Shaping a nanobody against a Brevibacterium AraC-type domain protein

An aspartate on a strand of the target offers its carboxylate as a hydrogen-bonding partner, amid nonpolar leucine and isoleucine side chains. It marks the site for this nanobody (VHH) design on an AraC-type arabinose-binding/dimerisation domain-containing protein from Brevibacterium. Every structure and binding change here comes from computation, not measurement.

Target sequence: MPTPQIVADTSELEVPPRMSGSAWQLTPPERDLDANIITLPAADEIRAHTGPDLDVLIHVLSGSGTLETAADTLDLSPGLIVWLPRRSTRRFLAGPSGLTYFSVHQRKPGLSIGSRPPLRT

Starting nanobody: EVQLVESGGGLVKPGGSLRLSCAASGFTFSYYDMAWFRQAPGKEREFVSAIAFYGDTEYADSVKGRFTISRDNAKNSLYLQMNSLRAEDTAVYYCAAGPASGLSTDEKDYDVWGQGTLVTVSS

Modelled complex:
């Protein structure tokens, strides 16, 4: 039976200066959350897209940037928690010192069992 | 311009192997979940395999144990190693990309698509 454990200390996180992508990933094999610490180097971008059919929470850990949404552009700075509703449009642009954020979302049930679509019933 | 270009398709006998490649350009590859889909003649496109930007993988039941998806972020490339090929694996194989938010088997979660590469498994 799994027990509570410390999985990261974000105050001690060291990110290589040009690293992009996942700097840390939640790994316990029996989990219903996926979590990553995502880093973008200075001026890099995650281009505009529509998100998946699940909600995402992010927490800005360091740096700066912007999050463009369907309605407006949000300025990102450390300490902010941002809710990304399922199927929402978003574009990330890192500021001059880059952008690092924690991301968590539900682990989609269909992916762990194969190609079953979500059912209404 | 955002592009995915597949290669490595061809004719192979049952039980044989092929390795597909997909070269990506125009976006930062390390932020993207990648997938392979396939479409047999007269059938709907179906999920084959996916690999998250953080490395986790998923496979359709019909290919599990025979196919291996992998990625090389330094080369902006996605691969599909296909072993123990069968006639029912005959299809056009498509590379797809979606921004990082979790693995999906739903083609609607992938917004960049290649033109496809044909794999023929001939008995």

Numbering runs sequentially along each chain, without an antibody scheme. The aspartate is target Asp44, hydrogen-bonded to Thr28 and Tyr31 in the nanobody's first binding loop, CDR1. Each variant is built on and compared with the best design so far, called the reference.

What does p.Lys108Tyr/p.Asp109Val do in CDR3? Binder Lys108 grazes target Arg87, while binder Asp109 forms salt bridges with Arg87 and the target's own Lys108.

Prediction: The calculation strongly disfavors the pair and finds no reliable pose. Losing an acid beside basic target residues is a plausible cause, although the tyrosine may share the blame.

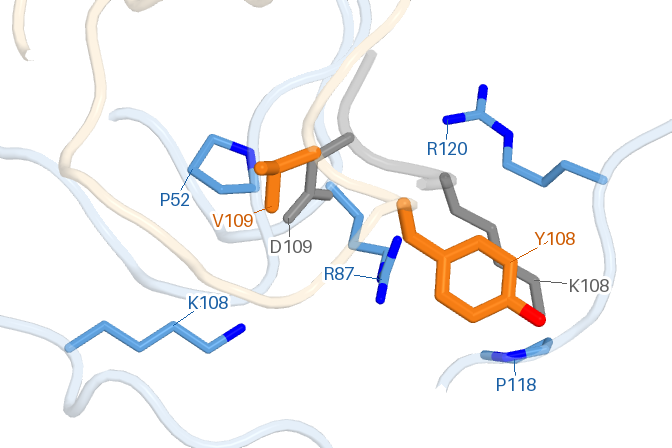
The p.Lys108Tyr/p.Asp109Val changes, with old side chains in gray, new ones in orange, and target residues including Arg87 and Lys108 in blue. Here and below, any dashes link polar atoms that lie close in one sampled model; only those that persist from model to model count as bonds in the text.

How does p.Phe53Ile/p.Pro99Asn fare? In CDR2, Phe53 rests against target Ser22, Asn36 and Ile38, and in CDR3, Pro99 lies on target His49.

Prediction: This variant underperforms in silico. Asn99 reaches target Ile46 as well as His49, but Ile53 only brushes Ser22 and Ile38. The smaller side chain probably covers less of the patch than a flat ring, though neither change is tested alone.

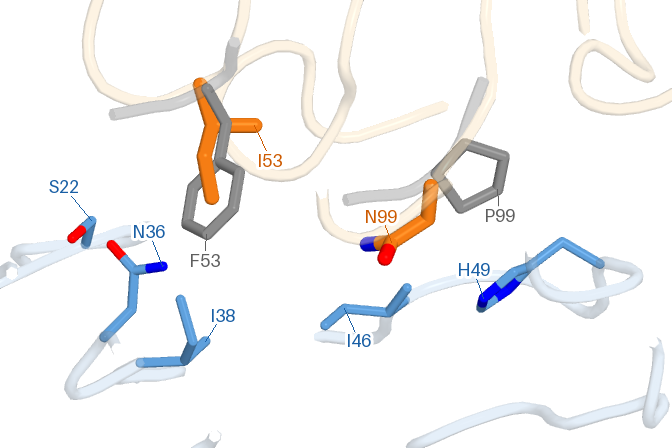
The p.Phe53Ile/p.Pro99Asn changes with target Ser22, Asn36, Ile38, Ile46 and His49.

What happens with p.Leu103Phe? This CDR3 leucine makes only glancing contact with target Lys108.

Prediction: The predicted effect is neutral, and the change is not kept. Phe103 settles against target Leu111, so a new hydrophobic contact need not bring a gain.

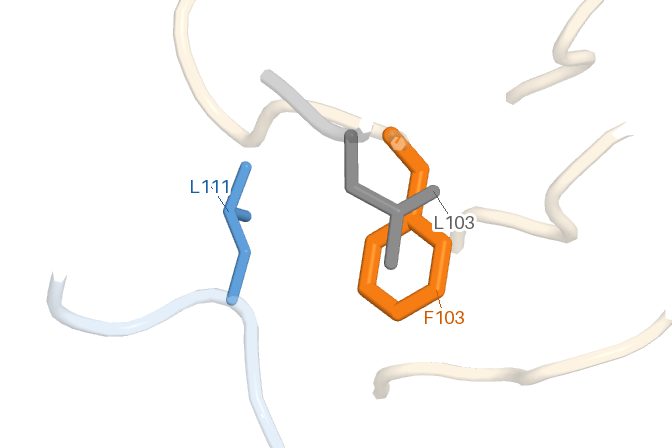
The p.Leu103Phe change beside target Leu111.

What about p.Tyr31His/p.Ser104Asp? Besides bonding to Asp44, binder Tyr31 nestles among target Ser20, Gly21, Leu40, Glu45 and Ile46. Ser104, in CDR3, skims target Lys108.

Prediction: The combination is expected to hurt. His31 hydrogen-bonds to target Ser20 and the Gly21 backbone, and Asp104 gains a salt bridge with target Lys108. However, neither His31 nor binder Thr28 bonds to Asp44, with Thr28 turning to the target's Glu45 backbone. The new polar contacts apparently fail to repay that loss.

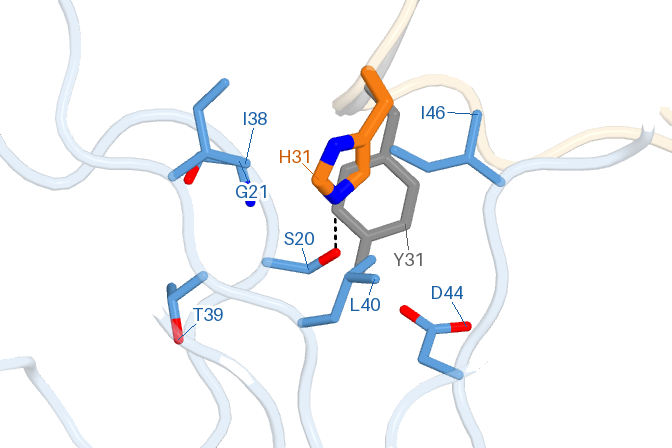
The p.Tyr31His change with target residues including Ser20, Gly21 and Asp44.

Where does p.Tyr31Gln/p.Asp56Val lead? It replaces the same tyrosine and CDR2's Asp56, which pairs with target Arg31 and Arg107 while lying near the like-charged Asp34.

Prediction: The predicted effect is strongly negative, with no dependable placement of the nanobody. Ring packing and an acidic partner for the arginines are removed together, and either loss could be responsible.

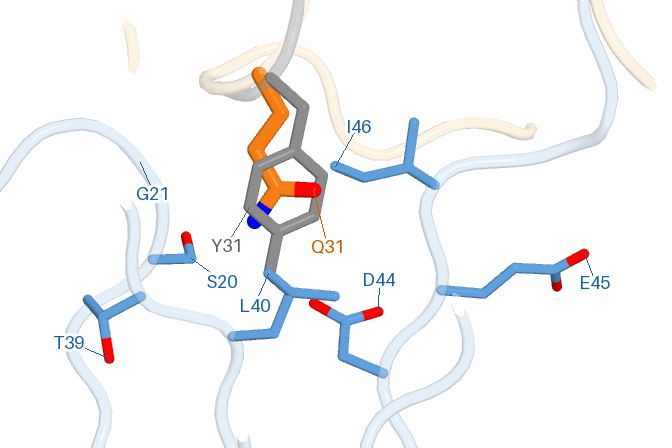
The p.Tyr31Gln change laid onto the earlier pose, near target Ser20, Leu40, Asp44 and Ile46.

How does CDR3 respond to p.Leu103Gly/p.Thr105Val? Leu103 lightly touches target Lys108, and Thr105 just reaches target Leu111.

Prediction: The variant performs about as well as the reference in silico and is set aside. Gly103 has no lasting target contact, while Val105 leans on target Leu111 and Ser112. With both phenylalanine and glycine tolerated, binder position 103 seems to matter little.

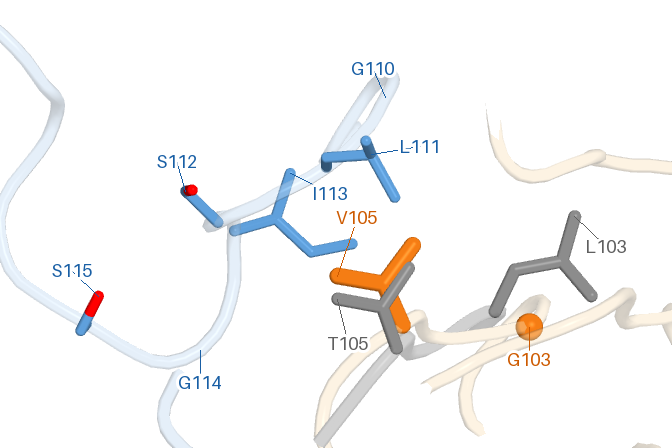
The p.Leu103Gly/p.Thr105Val changes alongside target Gly110 through Ser115.

What follows from p.Gly102Asp? This CDR3 glycine has only a faint contact with target His105.

Prediction: This single change is strongly disfavored by the calculation, and no convincing pose emerges. The spot may not accommodate a carboxylate's bulk or charge, or aspartate may alter the loop's shape.

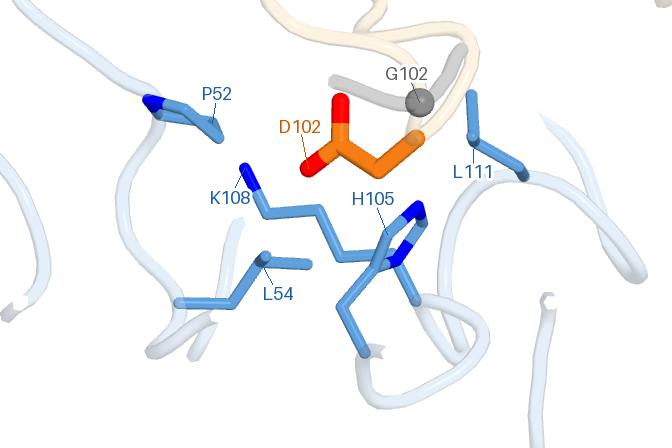
The p.Gly102Asp change laid onto the earlier pose, near target Pro52, Leu54 and His105.

What comes of p.Phe53Tyr/p.Ser104Arg? Binder Phe53 covers target Ser22, Asn36 and Ile38, and binder Ser104 grazes target Lys108.

Prediction: These changes are expected to hurt badly, leaving the pose unresolved. The added hydroxyl might crowd the ring's patch, or the arginine might repel target Lys108. This pairing cannot separate the explanations.

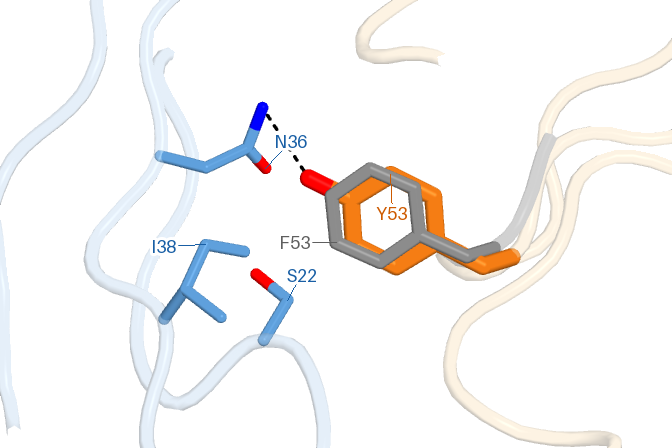
The p.Phe53Tyr change with target Ser22, Asn36 and Ile38.

How does p.Pro99Ala/p.Gly102Ser compare? In the reference, still the starting design, Pro99 sits against target His49 and Gly102 brushes target His105.

Prediction: The variant outperforms in silico and becomes the reference. Ala99 keeps the His49 contact, and Ser102 meets target Pro52. Meanwhile, binder Ser101 leaves Pro52, and binder Asp109 loses its bridge to target Lys108. These trades do not clearly explain the gain, but position 102 seems to accept a small neutral side chain more readily than an acid.

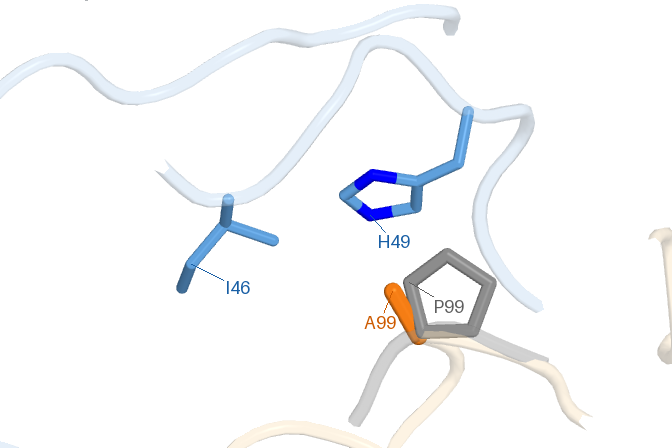
The p.Pro99Ala change beside target Ile46 and His49.

What does p.Tyr31His/p.Ala99Pro do on this background? Binder Tyr31 still bonds to target Asp44 and lies against Leu40, Ile46 and their neighbours, while Ala99 contacts target His49.

Prediction: It underperforms by a wide margin in silico, with no trustworthy pose. Histidine at 31 is common to this and an earlier setback, making it the likelier culprit, though it never appears alone.

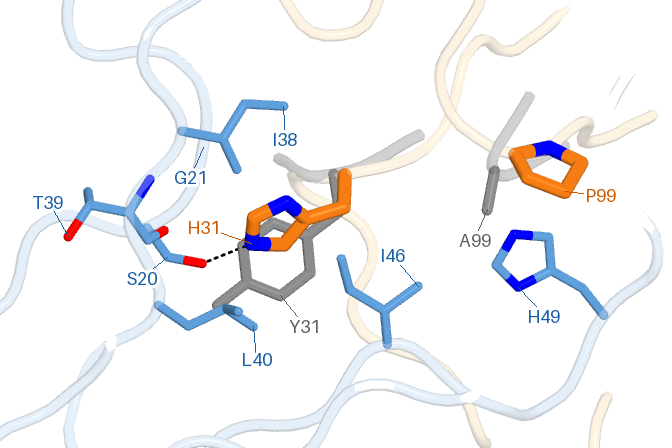
The p.Tyr31His/p.Ala99Pro changes with target residues including Leu40, Ile46 and His49.

What is the effect of p.Tyr32Asp? This CDR1 tyrosine makes only marginal contact with target Arg47.

Prediction: The calculation favors the change, and it joins the reference. Asp32 forms a salt bridge with Arg47, as does binder Asp111 in CDR3. Binder Tyr31 also trades contact with target Glu45 for Ile38. The likely benefit is that a lightly engaged positive charge now has acidic partners.

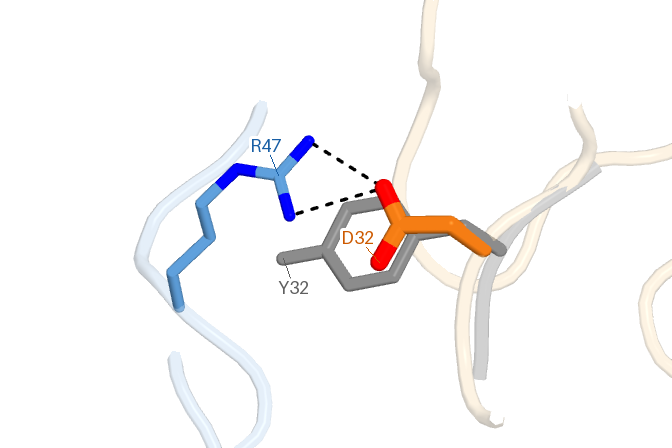
The p.Tyr32Asp change next to target Arg47.

How does CDR1 take p.Phe27Tyr/p.Tyr31Leu? Phe27 skims target Arg47, while Tyr31 fits among target Ser20, Gly21, Ile38, Leu40 and Ile46 and bonds to Asp44.

Prediction: The predicted effect is large and negative. Tyr27 still only skims Arg47, but Leu31 retains just Gly21, Leu40 and Ile46. The pose shifts, and binder Thr28 also loses its bond to Asp44. Hydrophobicity alone appears unable to replace a ring tipped with a hydroxyl.

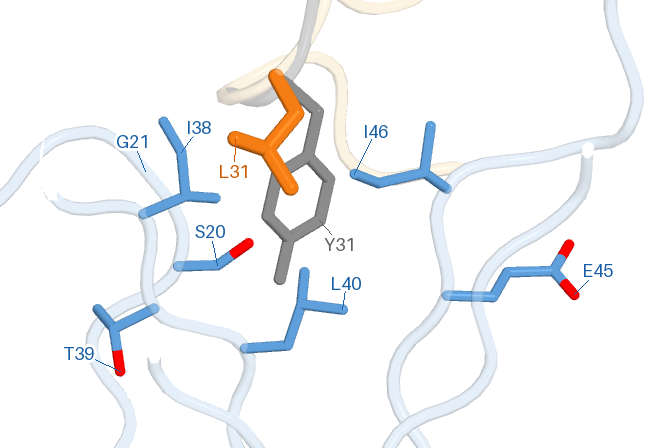
The p.Tyr31Leu change with target residues including Gly21, Leu40 and Ile46.

What about p.Asp32Pro/p.Asp56Phe? Binder Asp32 pairs with target Arg47, and in this reference binder Asp56 bridges to target Arg31 and hydrogen-bonds to Gln25.

Prediction: The pair is heavily disfavored by the calculation, which cannot place the nanobody with confidence. Each change removes an arginine's acidic partner, a likely cost, and proline may also distort CDR1.

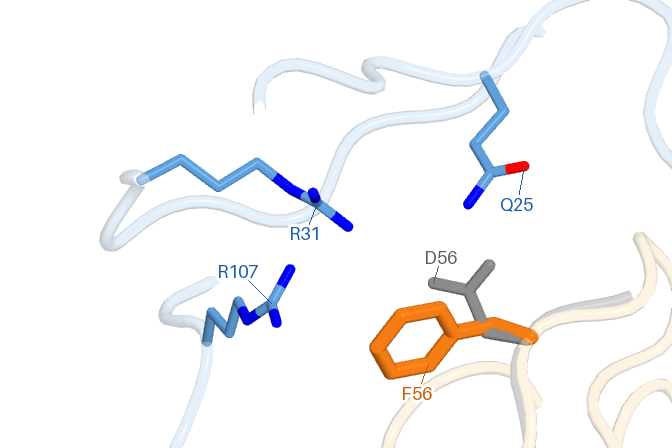
The p.Asp56Phe change laid onto the earlier pose, with target Gln25, Arg31 and Arg107.

Where does p.Tyr54Phe/p.Thr105Val land? Tyr54, in CDR2, rests on target Gln25 and Asn36, while binder Thr105 now has no persistent target contact.

Prediction: The variant is expected to hurt. Phe54 keeps the same neighbours and Val105 finds no steady partner, so the contacts leave the result unexplained. Tyr54 hydrogen-bonds to target Asp34 in the starting design, but that bond is already absent from the reference.

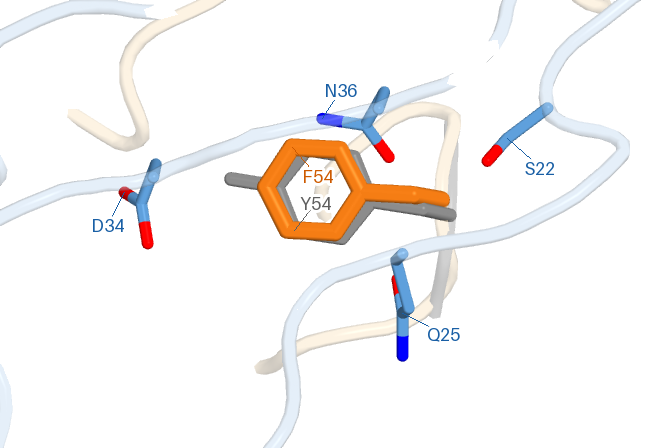
The p.Tyr54Phe change with target Ser22, Gln25, Asp34 and Asn36.

What happens with p.Asp56Glu/p.Ala99Pro? Binder Asp56 engages target Gln25 and Arg31, and binder Ala99 lies against target Arg47 and His49.

Prediction: The predicted effect is positive, and both changes are kept. Glu56 forms salt bridges with target Arg31 and Arg107 despite the nearby Asp34, while the restored Pro99 adds target Ile46 to its contacts. The acid's longer reach and the proline's broader packing may each contribute.

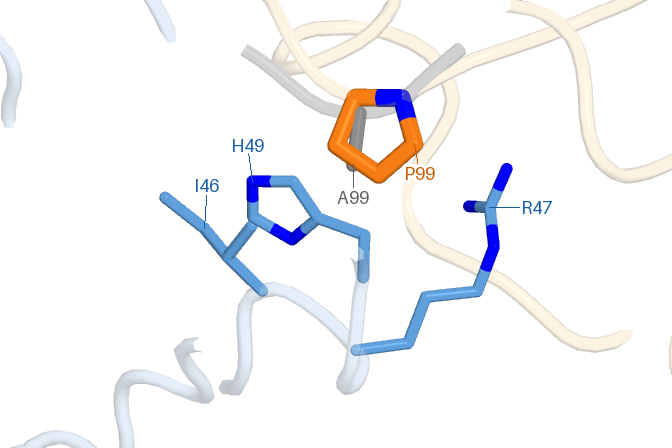
The p.Ala99Pro change with target Ile46, Arg47 and His49.

That variant is the best overall, differing from the start by p.Tyr32Asp/p.Asp56Glu/p.Gly102Ser. It far outperforms the starting design in silico, and its interface is modelled with confidence.

Final nanobody: EVQLVESGGGLVKPGGSLRLSCAASGFTFSYDDMAWFRQAPGKEREFVSAIAFYGETEYADSVKGRFTISRDNAKNSLYLQMNSLRAEDTAVYYCAAGPASSLSTDEKDYDVWGQGTLVTVSS

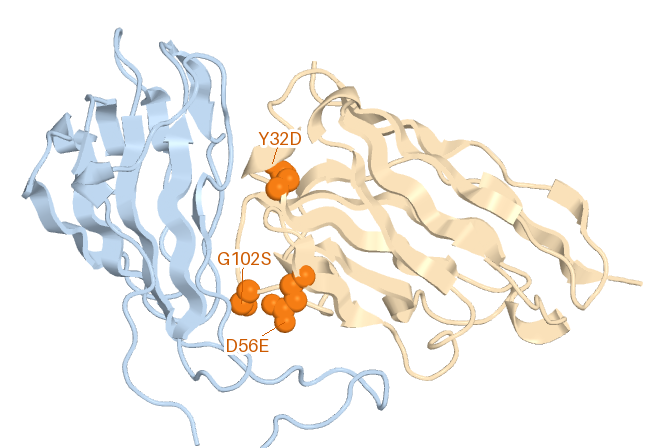
The final complex, with the target pale blue, the binder pale orange, and side chains that differ from the start as orange spheres.

For this target, the predictions favor an aromatic centre flanked by acids. Binder Tyr31 covers target Ile38, Leu40 and Ile46 and joins Thr28 in bonding to target Asp44, while binder Ser30 bonds to target Ser20. Binder Phe53 and Tyr54 spread over the surface around target Asn36. Acids meet the target's arginines: Asp32 and Asp111 at Arg47, Glu56 at Arg31 and Arg107, and Asp109 at Arg87. Of these, only Asp32 has its benefit isolated. In CDR3, compact residues appear to suit best, with proline or alanine at 99 and serine or glycine at 102.

The predictions argue against aspartate at binder position 102 and, on the evidence of paired changes, against replacing the aromatics at 31, 53 and 54 or making 32, 56 or 109 nonpolar. Extra hydrophobic contact with target Leu111 brings no expected gain.